# Reading a helical minibinder against MraZ, edit by edit

The target is MraZ, a bacterial transcriptional regulator, here from Bacteroidota. The binder is a 66-residue helical minibinder. Every structure and every binding outcome below is computed; nothing was measured in a lab.

Target sequence: MRQLLGEYDCKIDDKGRMRLPSGLISQLGERESYVFVINRGFEKCMMLYPEEVWERITNEINQLNLYSKKNRDFVRYFYRGANKVTMDGADRILVAKRLLEYAGVEKDVILSAYNDRIEIWAKEEYDRMLDEEPDDFSDLADDVLGRGPLPNLKDE

Starting design: SRRARLARIEARMRRRARRFIRRFLEDNEDAYRALARKGITLEELVDRYLEHGYAAFFMYVANLAQ

Predicted structure:
């Protein structure tokens, strides 16, 4: 599989199916079947992982220290509502209604593919996110992280 | 051109990632301070997030904060 890169306009039909763009499918490489896992994004979107990418991530997650509450909360969130989907003969995947509701998707979708995963956004939410005005001067790199606009750590 | 369009997409992803990570650090001050003590820059965190997404970024931060 090549590194993914692309932005695609898609639609969800009335049964919750979405046709994947041919440009995205070609980047995934030839396969007998196209299997993914879809879950909630950590932003207001969904994540679509090729099956092998999901397997790599879950192997790494299995090494987290679960005595940490933050780590347990992350693991619970990452797996909650995740489900396997297989692309059908018409290049469509079925997206569960609860995931559509979480992401605020009704019909119009943006697929944003980067590196090894695909984000699925409601088009209006995606456009809104990208239209934020800069306080970009405050977002410019000043110093190392400890000296930015957040309270920095001071030597005693 | 196609090359220019792809570059624009990548620049958007980087800006978006930077905003997300800045908010994450504001909500997780202990992680922010631990990373700052190790000299980890915002752009290094952005690179990690863009390469493999939030889950990989979270695990990277969790391992460094210990």

In the starting model, the binder's helix 1 lies along the target's L5, G6 and E7. Its arginines form salt bridges: R12 with E7, R16 with E43 and E119, and R19 with E132. L25 and Y32 reach the target's L150, while D30 pairs with K70. In helix 3, the backbone of Y49, L50 and E51 hydrogen-bonds to the target's N115 and R117. Helix 4 is the greasy part: Y54, A55, F58 and M59 meet a patch that includes F42, I61, L64, F74 and F78.

Each variant below is compared with the incumbent, the best design up to that point.

## Y54K and A55I

What happens when helix 4 starts with a lysine and a bulkier apolar residue? The variant is predicted to bind worse, so the starting design remains the incumbent. Y54 had rested on the target's F42 and F74, and A55 on F74 and F78; neither replacement settles into a reliable modelled position. Lysine's charge probably sits poorly among phenylalanines, though the pair was only tested together.

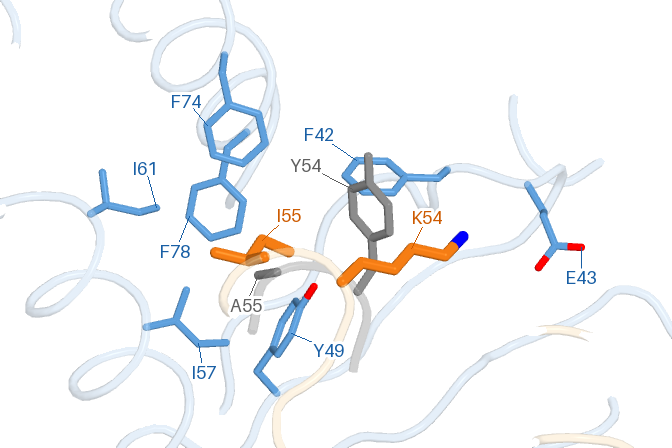
Close-up of Y54K and A55I, with the old side chains gray, the new ones orange and target residues including F42, F74 and F78 blue. Here and below, any dashes link polar atoms that lie close in one sampled model; a bond that most other predictions lack is treated as absent in the text.

## M59V

Can a smaller apolar side chain do methionine's job further along helix 4? This variant is expected to be a much stronger binder, and it becomes the incumbent. V59 still touches the target's E60, I61 and L64, as M59 did, and the neighboring F58 now reaches L64 too. Valine plausibly suits this apolar spot, but such similar contacts don't explain so large a gain.

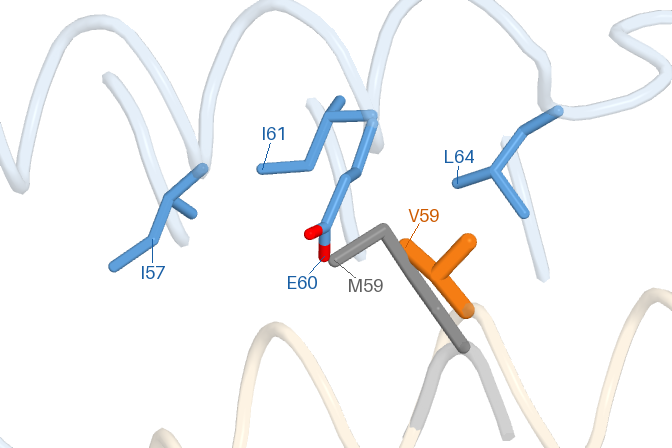
Close-up of M59V, with target residues I57, E60, I61 and L64.

## A62L

Would a larger apolar residue near the end of helix 4 help? By the model, the variant is much less likely to bind, and the incumbent stays. That is surprising locally: A62 had only grazed the target's L64 and N71, whereas L62 rests on L64 and F74. Elsewhere, E51 loses its backbone hydrogen bond to R117 and H52 its bond to R56. Those losses may outweigh the added apolar contact.

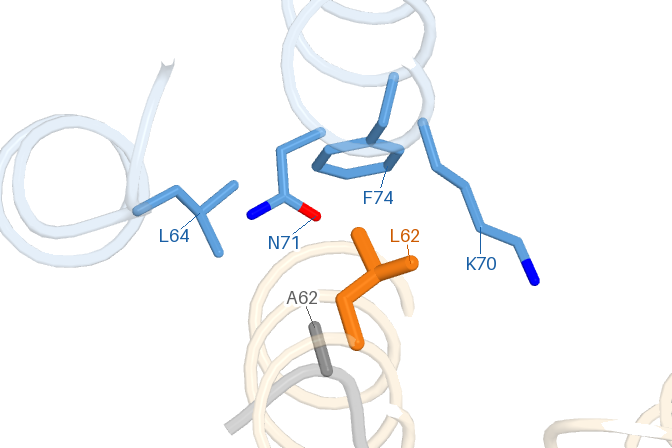
Close-up of A62L, with target residues L64, K70, N71 and F74.

## G53E

Could an acidic residue in the loop before helix 4 exploit the target's R117? The modelled interaction gets weaker, and the incumbent is kept. G53 hardly met R117; E53 lies against it and the target's Y49 and I57. Yet the backbone of L50 gives up its hydrogen bond to R117, and R18 and R19 lose contacts with D142 and P134. The opposite charge seems not to repay those losses.

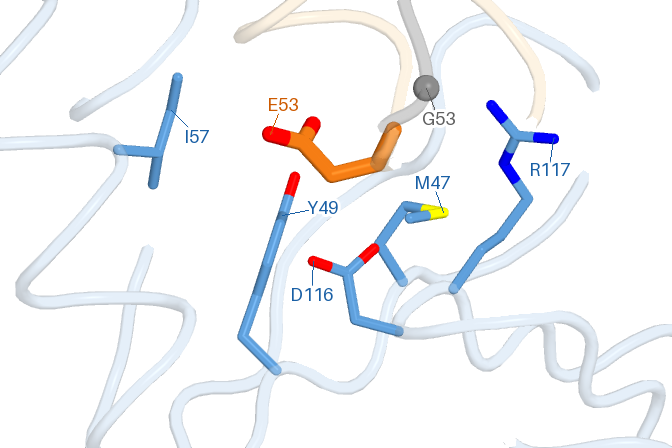
Close-up of G53E, with target residues M47, Y49, I57, D116 and R117.

## L6R and I9M

How much does the start of helix 1 care about its side chains? Hardly at all here: the predicted binding is about the same, and the incumbent is unchanged. L6 had leaned on the target's L5. R6 keeps that contact, adds Q3, and hydrogen-bonds to N115 and the backbone of L4. M9 swaps I9's contact with G6 for S112 and Y114 while keeping L5. The extra polar contacts bring no clear predicted benefit.

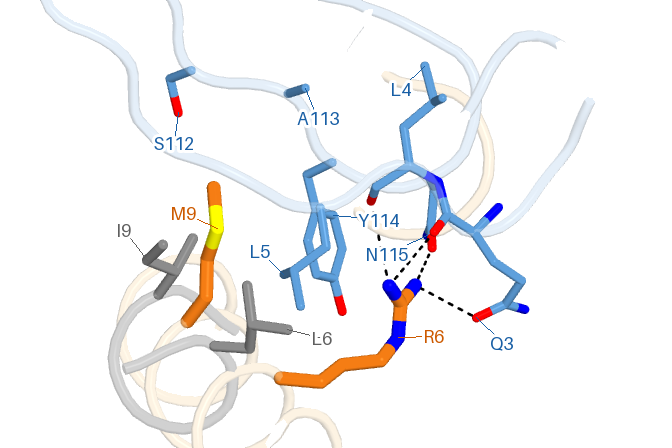
Close-up of L6R and I9M, with target residues including L5, Y114 and N115.

## Y54P and A62L

What if leucine returns at position 62, this time with proline at 54? The variant is predicted to bind better, and both edits are carried forward. P54 keeps the target's F42 but gives up F74, which L62 now touches along with L64. A55 and F58 also gain contact with F42, while N28 loses its hydrogen bond to K70. L62 may partly make up for the tyrosine's lost apolar contact. Since A62L alone did badly, its value appears to depend on what sits at 54; Y54P was never tried alone.

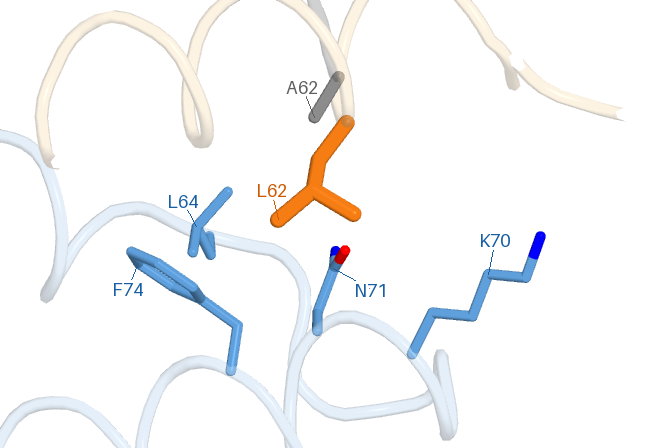
Close-up of A62L, with target residues L64, K70, N71 and F74.

## Y49E

Does a negative charge in helix 3 pay off beside the target's R117? This variant is expected to be a weaker binder, and the incumbent holds. The binder's Y49 had met R117 through a backbone hydrogen bond. E49 keeps that bond and adds a salt bridge to the same arginine. Meanwhile I9 loses E7, R19 loses E133 and F20 loses E43. These scattered losses may contribute, but the contacts offer no firm explanation.

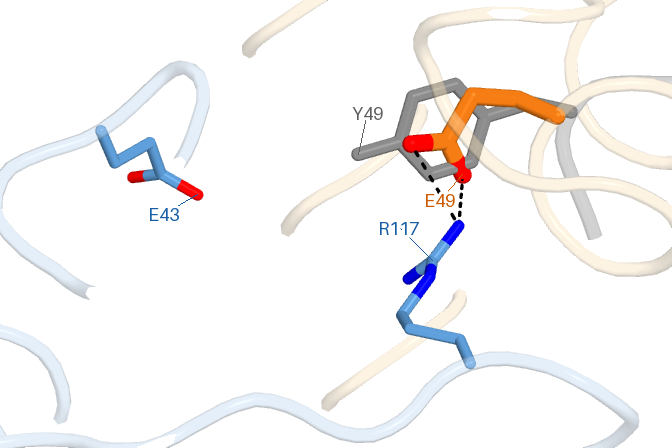
Close-up of Y49E, with target residues E43 and R117.

## A55I and Q66H

Can isoleucine at 55 work now that proline precedes it, with histidine at the binder's last position? By the model, this variant is much less likely to bind, and the incumbent stays. A55 had touched the target's F42 and F78; I55 adds I57, I61 and F74. At the other end, Q66 had hydrogen-bonded to N71, and H66 finds no lasting partner. The larger side chain may crowd the patch, but the two edits can't be separated.

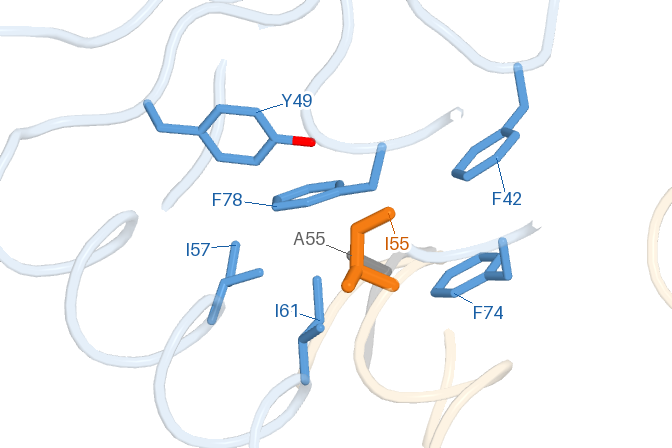
Close-up of A55I, with target residues F42, Y49, I57, I61, F74 and F78.

## L6V and E26I

What if both ends of helix 1 carry branched apolar residues? Predicted binding is practically unchanged, so the incumbent carries on. V6 keeps L6's contact with the target's L5. E26 had rested on L153, a touch that I26 loses. Giving up one peripheral contact seems to cost little here.

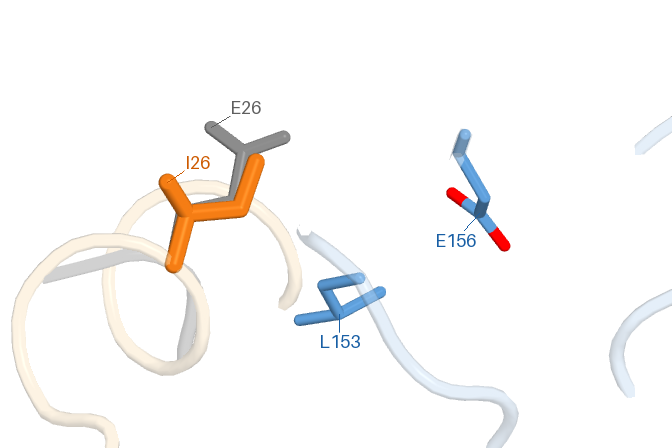
Close-up of E26I, with target residues L153 and E156.

## I40S and P54I

Does helix 4 need its proline, and the loop before helix 3 its isoleucine? With both replaced, the modelled interaction gets much weaker, and the incumbent stands. I40 had only brushed the target's L150; S40 forms a backbone-to-backbone hydrogen bond with it. I54 still rests on F42, just as P54 did, although A55 lets go of that residue. The direct contacts leave the large drop unexplained.

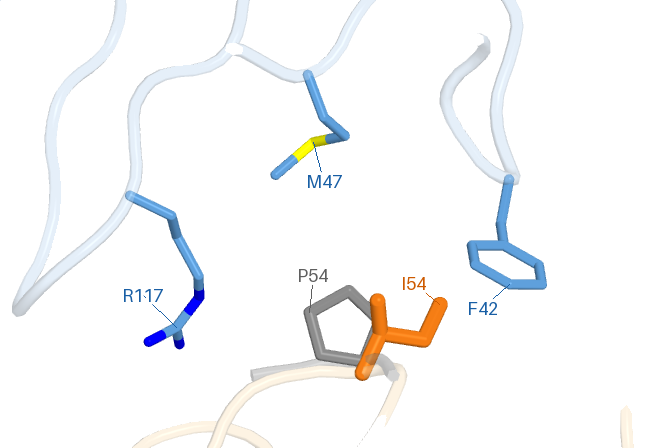
Close-up of P54I, with target residues F42, M47 and R117.

## E10F and Q66V

Would an aromatic residue in helix 1 pair well with the target's Y114, with valine at the binder's end? The variant is predicted to bind much worse and is set aside. E10 had touched L5 and Y114; F10 keeps only Y114. V66 cannot replace Q66's side-chain hydrogen bond to N71. Trading polar side chains for apolar ones may hurt at either site, and the pair doesn't show which matters more.

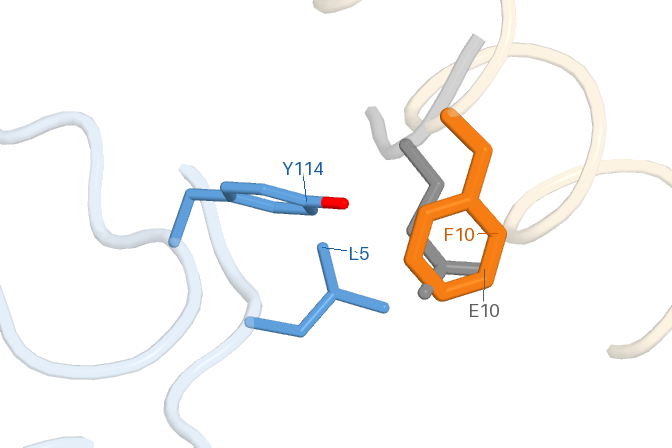
Close-up of E10F, with target residues L5 and Y114.

## L25A

How much does one leucine near the end of helix 1 contribute? Without it, the variant is expected to be a weaker binder, and the incumbent remains. L25 had rested on the target's L153, whereas A25 touches nothing consistently. L35 picks up L150 and V59 gains E60 and F74, evidently without full compensation. Alanine is probably too small to fill leucine's place.

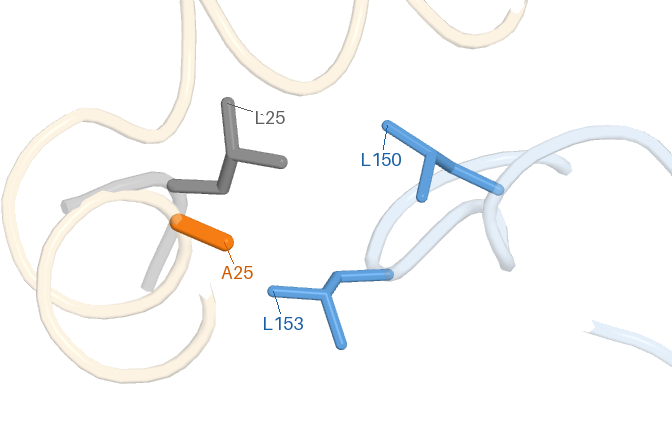
Close-up of L25A, with target residues L150 and L153.

## A56G and V59R

Can helix 4 accept an arginine at 59, with glycine at 56? By the model, the variant is much less likely to bind, and V59 stays in the incumbent. V59 had met the target's I61 and L64; R59 keeps L64 but exchanges I61 for E60. A56 made only marginal contact with E60, and G56 makes none. A charged side chain likely fits this apolar site badly, though glycine may share the blame.

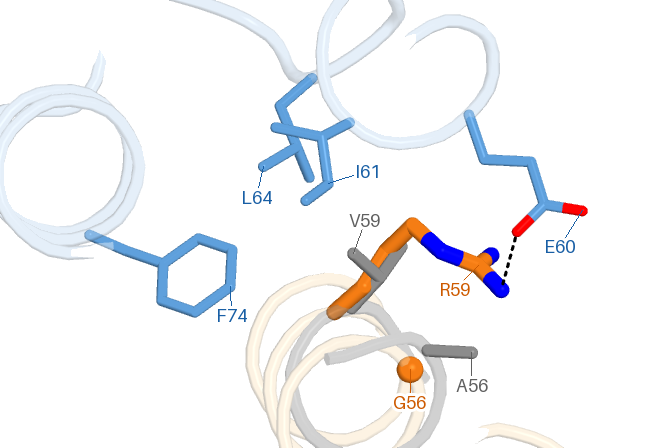
Close-up of A56G and V59R, with target residues E60, I61, L64 and F74.

## E43D

Does shortening an acidic side chain in helix 3 matter? The prediction is close to a tie, and the incumbent is retained. E43 had barely met the target's G146, while D43 sits against it. R18 gains a salt bridge with D143, and R19 loses E133. Keeping the same charge may explain why so little changes.

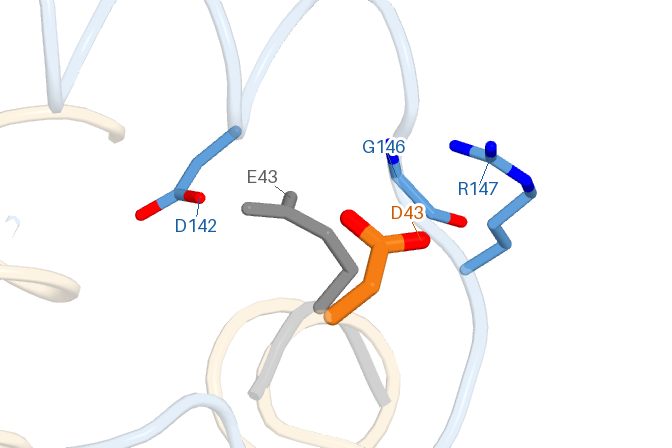
Close-up of E43D, with target residues D142, G146 and R147.

## L6E and L45V

What do an acidic residue at 6 and a smaller apolar one at 45 do together? The modelled interaction gets stronger, and the pair joins the incumbent. E6 still rests on the target's L5, as L6 did. L45 had only skimmed L150, and V45 leaves it, while L35 moves into contact there. Such small changes don't account for the gain or show which edit brings it.

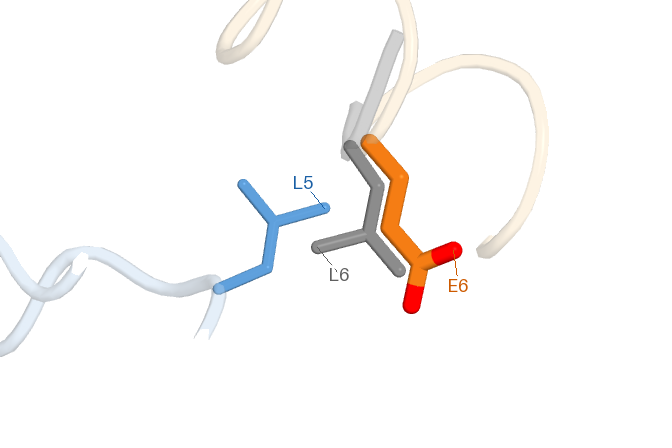
Close-up of L6E, with target residue L5.

## L50W

Is there room for a large aromatic residue in the middle of helix 3? This variant is predicted to bind much worse, so L50 is kept. L50 had rested on the target's Y114, with backbone hydrogen bonds to N115 and R117. W50 preserves all of that and adds side-chain contact with N115. But I9 loses G6 and E7, and E10 loses L5. Tryptophan's bulk may disturb helix 1's fit.

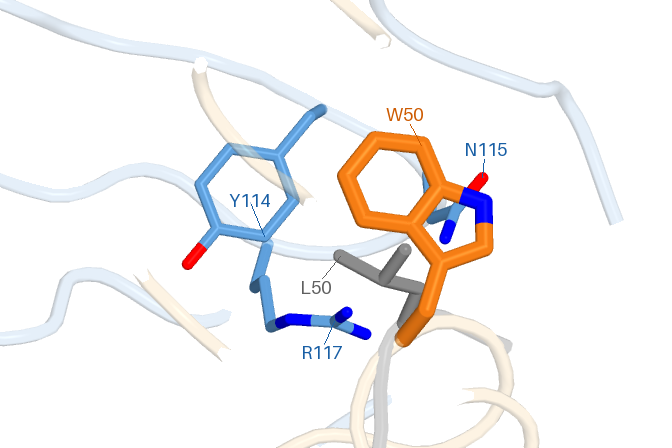
Close-up of L50W, with target residues Y114, N115 and R117.

## E6R and Y49E

Does glutamate at 49 fare better with arginine at 6? Together they are expected to make a weaker binder, and the incumbent is unchanged. R6 keeps E6's contact with the target's L5, and E49 again adds a salt bridge to R117 beside the retained backbone bond. However, R16 now sits near R117, like charge to like, and I9 loses G6 and E7. That repulsion may add to the cost.

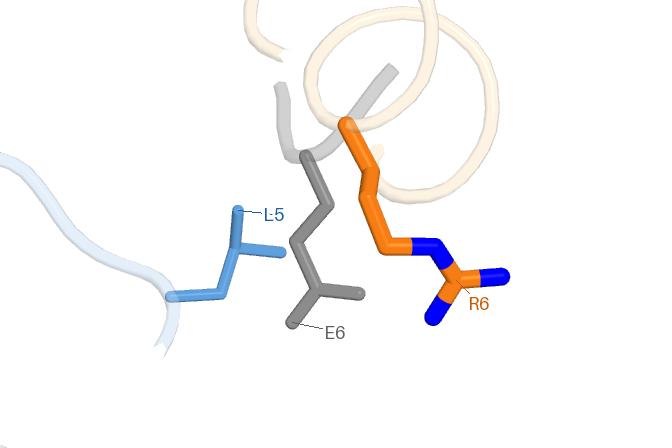
Close-up of E6R, with target residue L5.

## R15A and L50V

What if position 50 shrinks instead, while R15 becomes alanine? The variant is predicted to bind worse, and the incumbent survives. V50 keeps L50's contact with the target's Y114 and its backbone bond to R117, but not the one to N115. R15 had no lasting contact to lose. R19 also drops its salt bridge with E132. Valine may be too small here, though the paired edit leaves doubt.

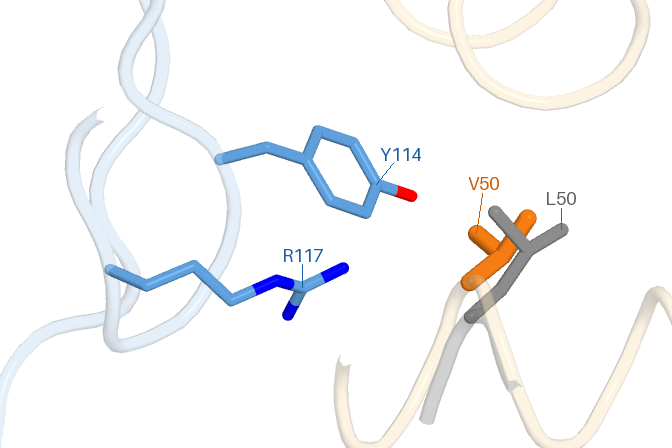
Close-up of L50V, with target residues Y114 and R117.

## The best design

The best design is the incumbent carrying L6E, L45V, Y54P, M59V and A62L. It is expected to be a much stronger binder than the starting design.

Final design: SRRAREARIEARMRRRARRFIRRFLEDNEDAYRALARKGITLEEVVDRYLEHGPAAFFVYVLNLAQ

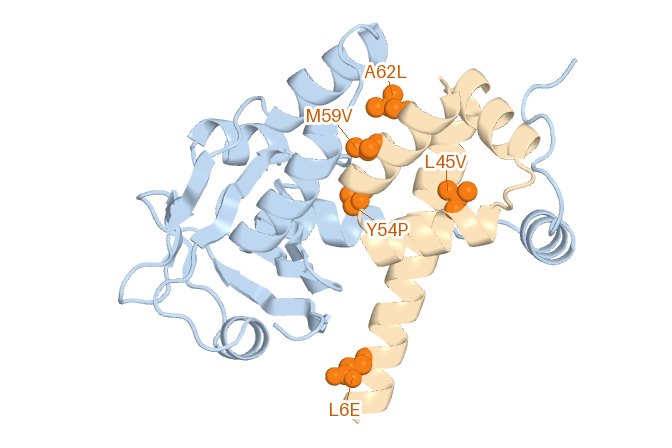
The whole final complex, with the target pale blue, the binder pale orange and the side chains that differ from the start as orange spheres.

## What this target wants from a binder

The predictions favor an apolar helix 4 of carefully chosen size. V59 against the target's I61 and L64 has the clearest support; arginine there coincides with a large loss. L62 can reach L64 and F74, but it helped only alongside P54. A55 is best left small, since both pairs containing isoleucine did worse.

In helix 3, leucine at 50 looks well sized for Y114: tryptophan fared much worse alone, and valine worse in a pair. Keep the binder's Y49 as well, because glutamate lost out twice despite its salt bridge to R117. Around it, the backbone bonds to N115 and R117 are worth protecting.

In helix 1, keep L25 for L153. The modelled salt bridges from R12, R16, R19, R22 and R23 to the target's acidic residues argue for basic side chains there, although none of these arginines was tested directly. Position 6 is more forgiving, and its glutamate shares credit with L45V.

Above all, avoid judging an edit by its new contacts alone. Several variants gained contacts and were still predicted to bind worse.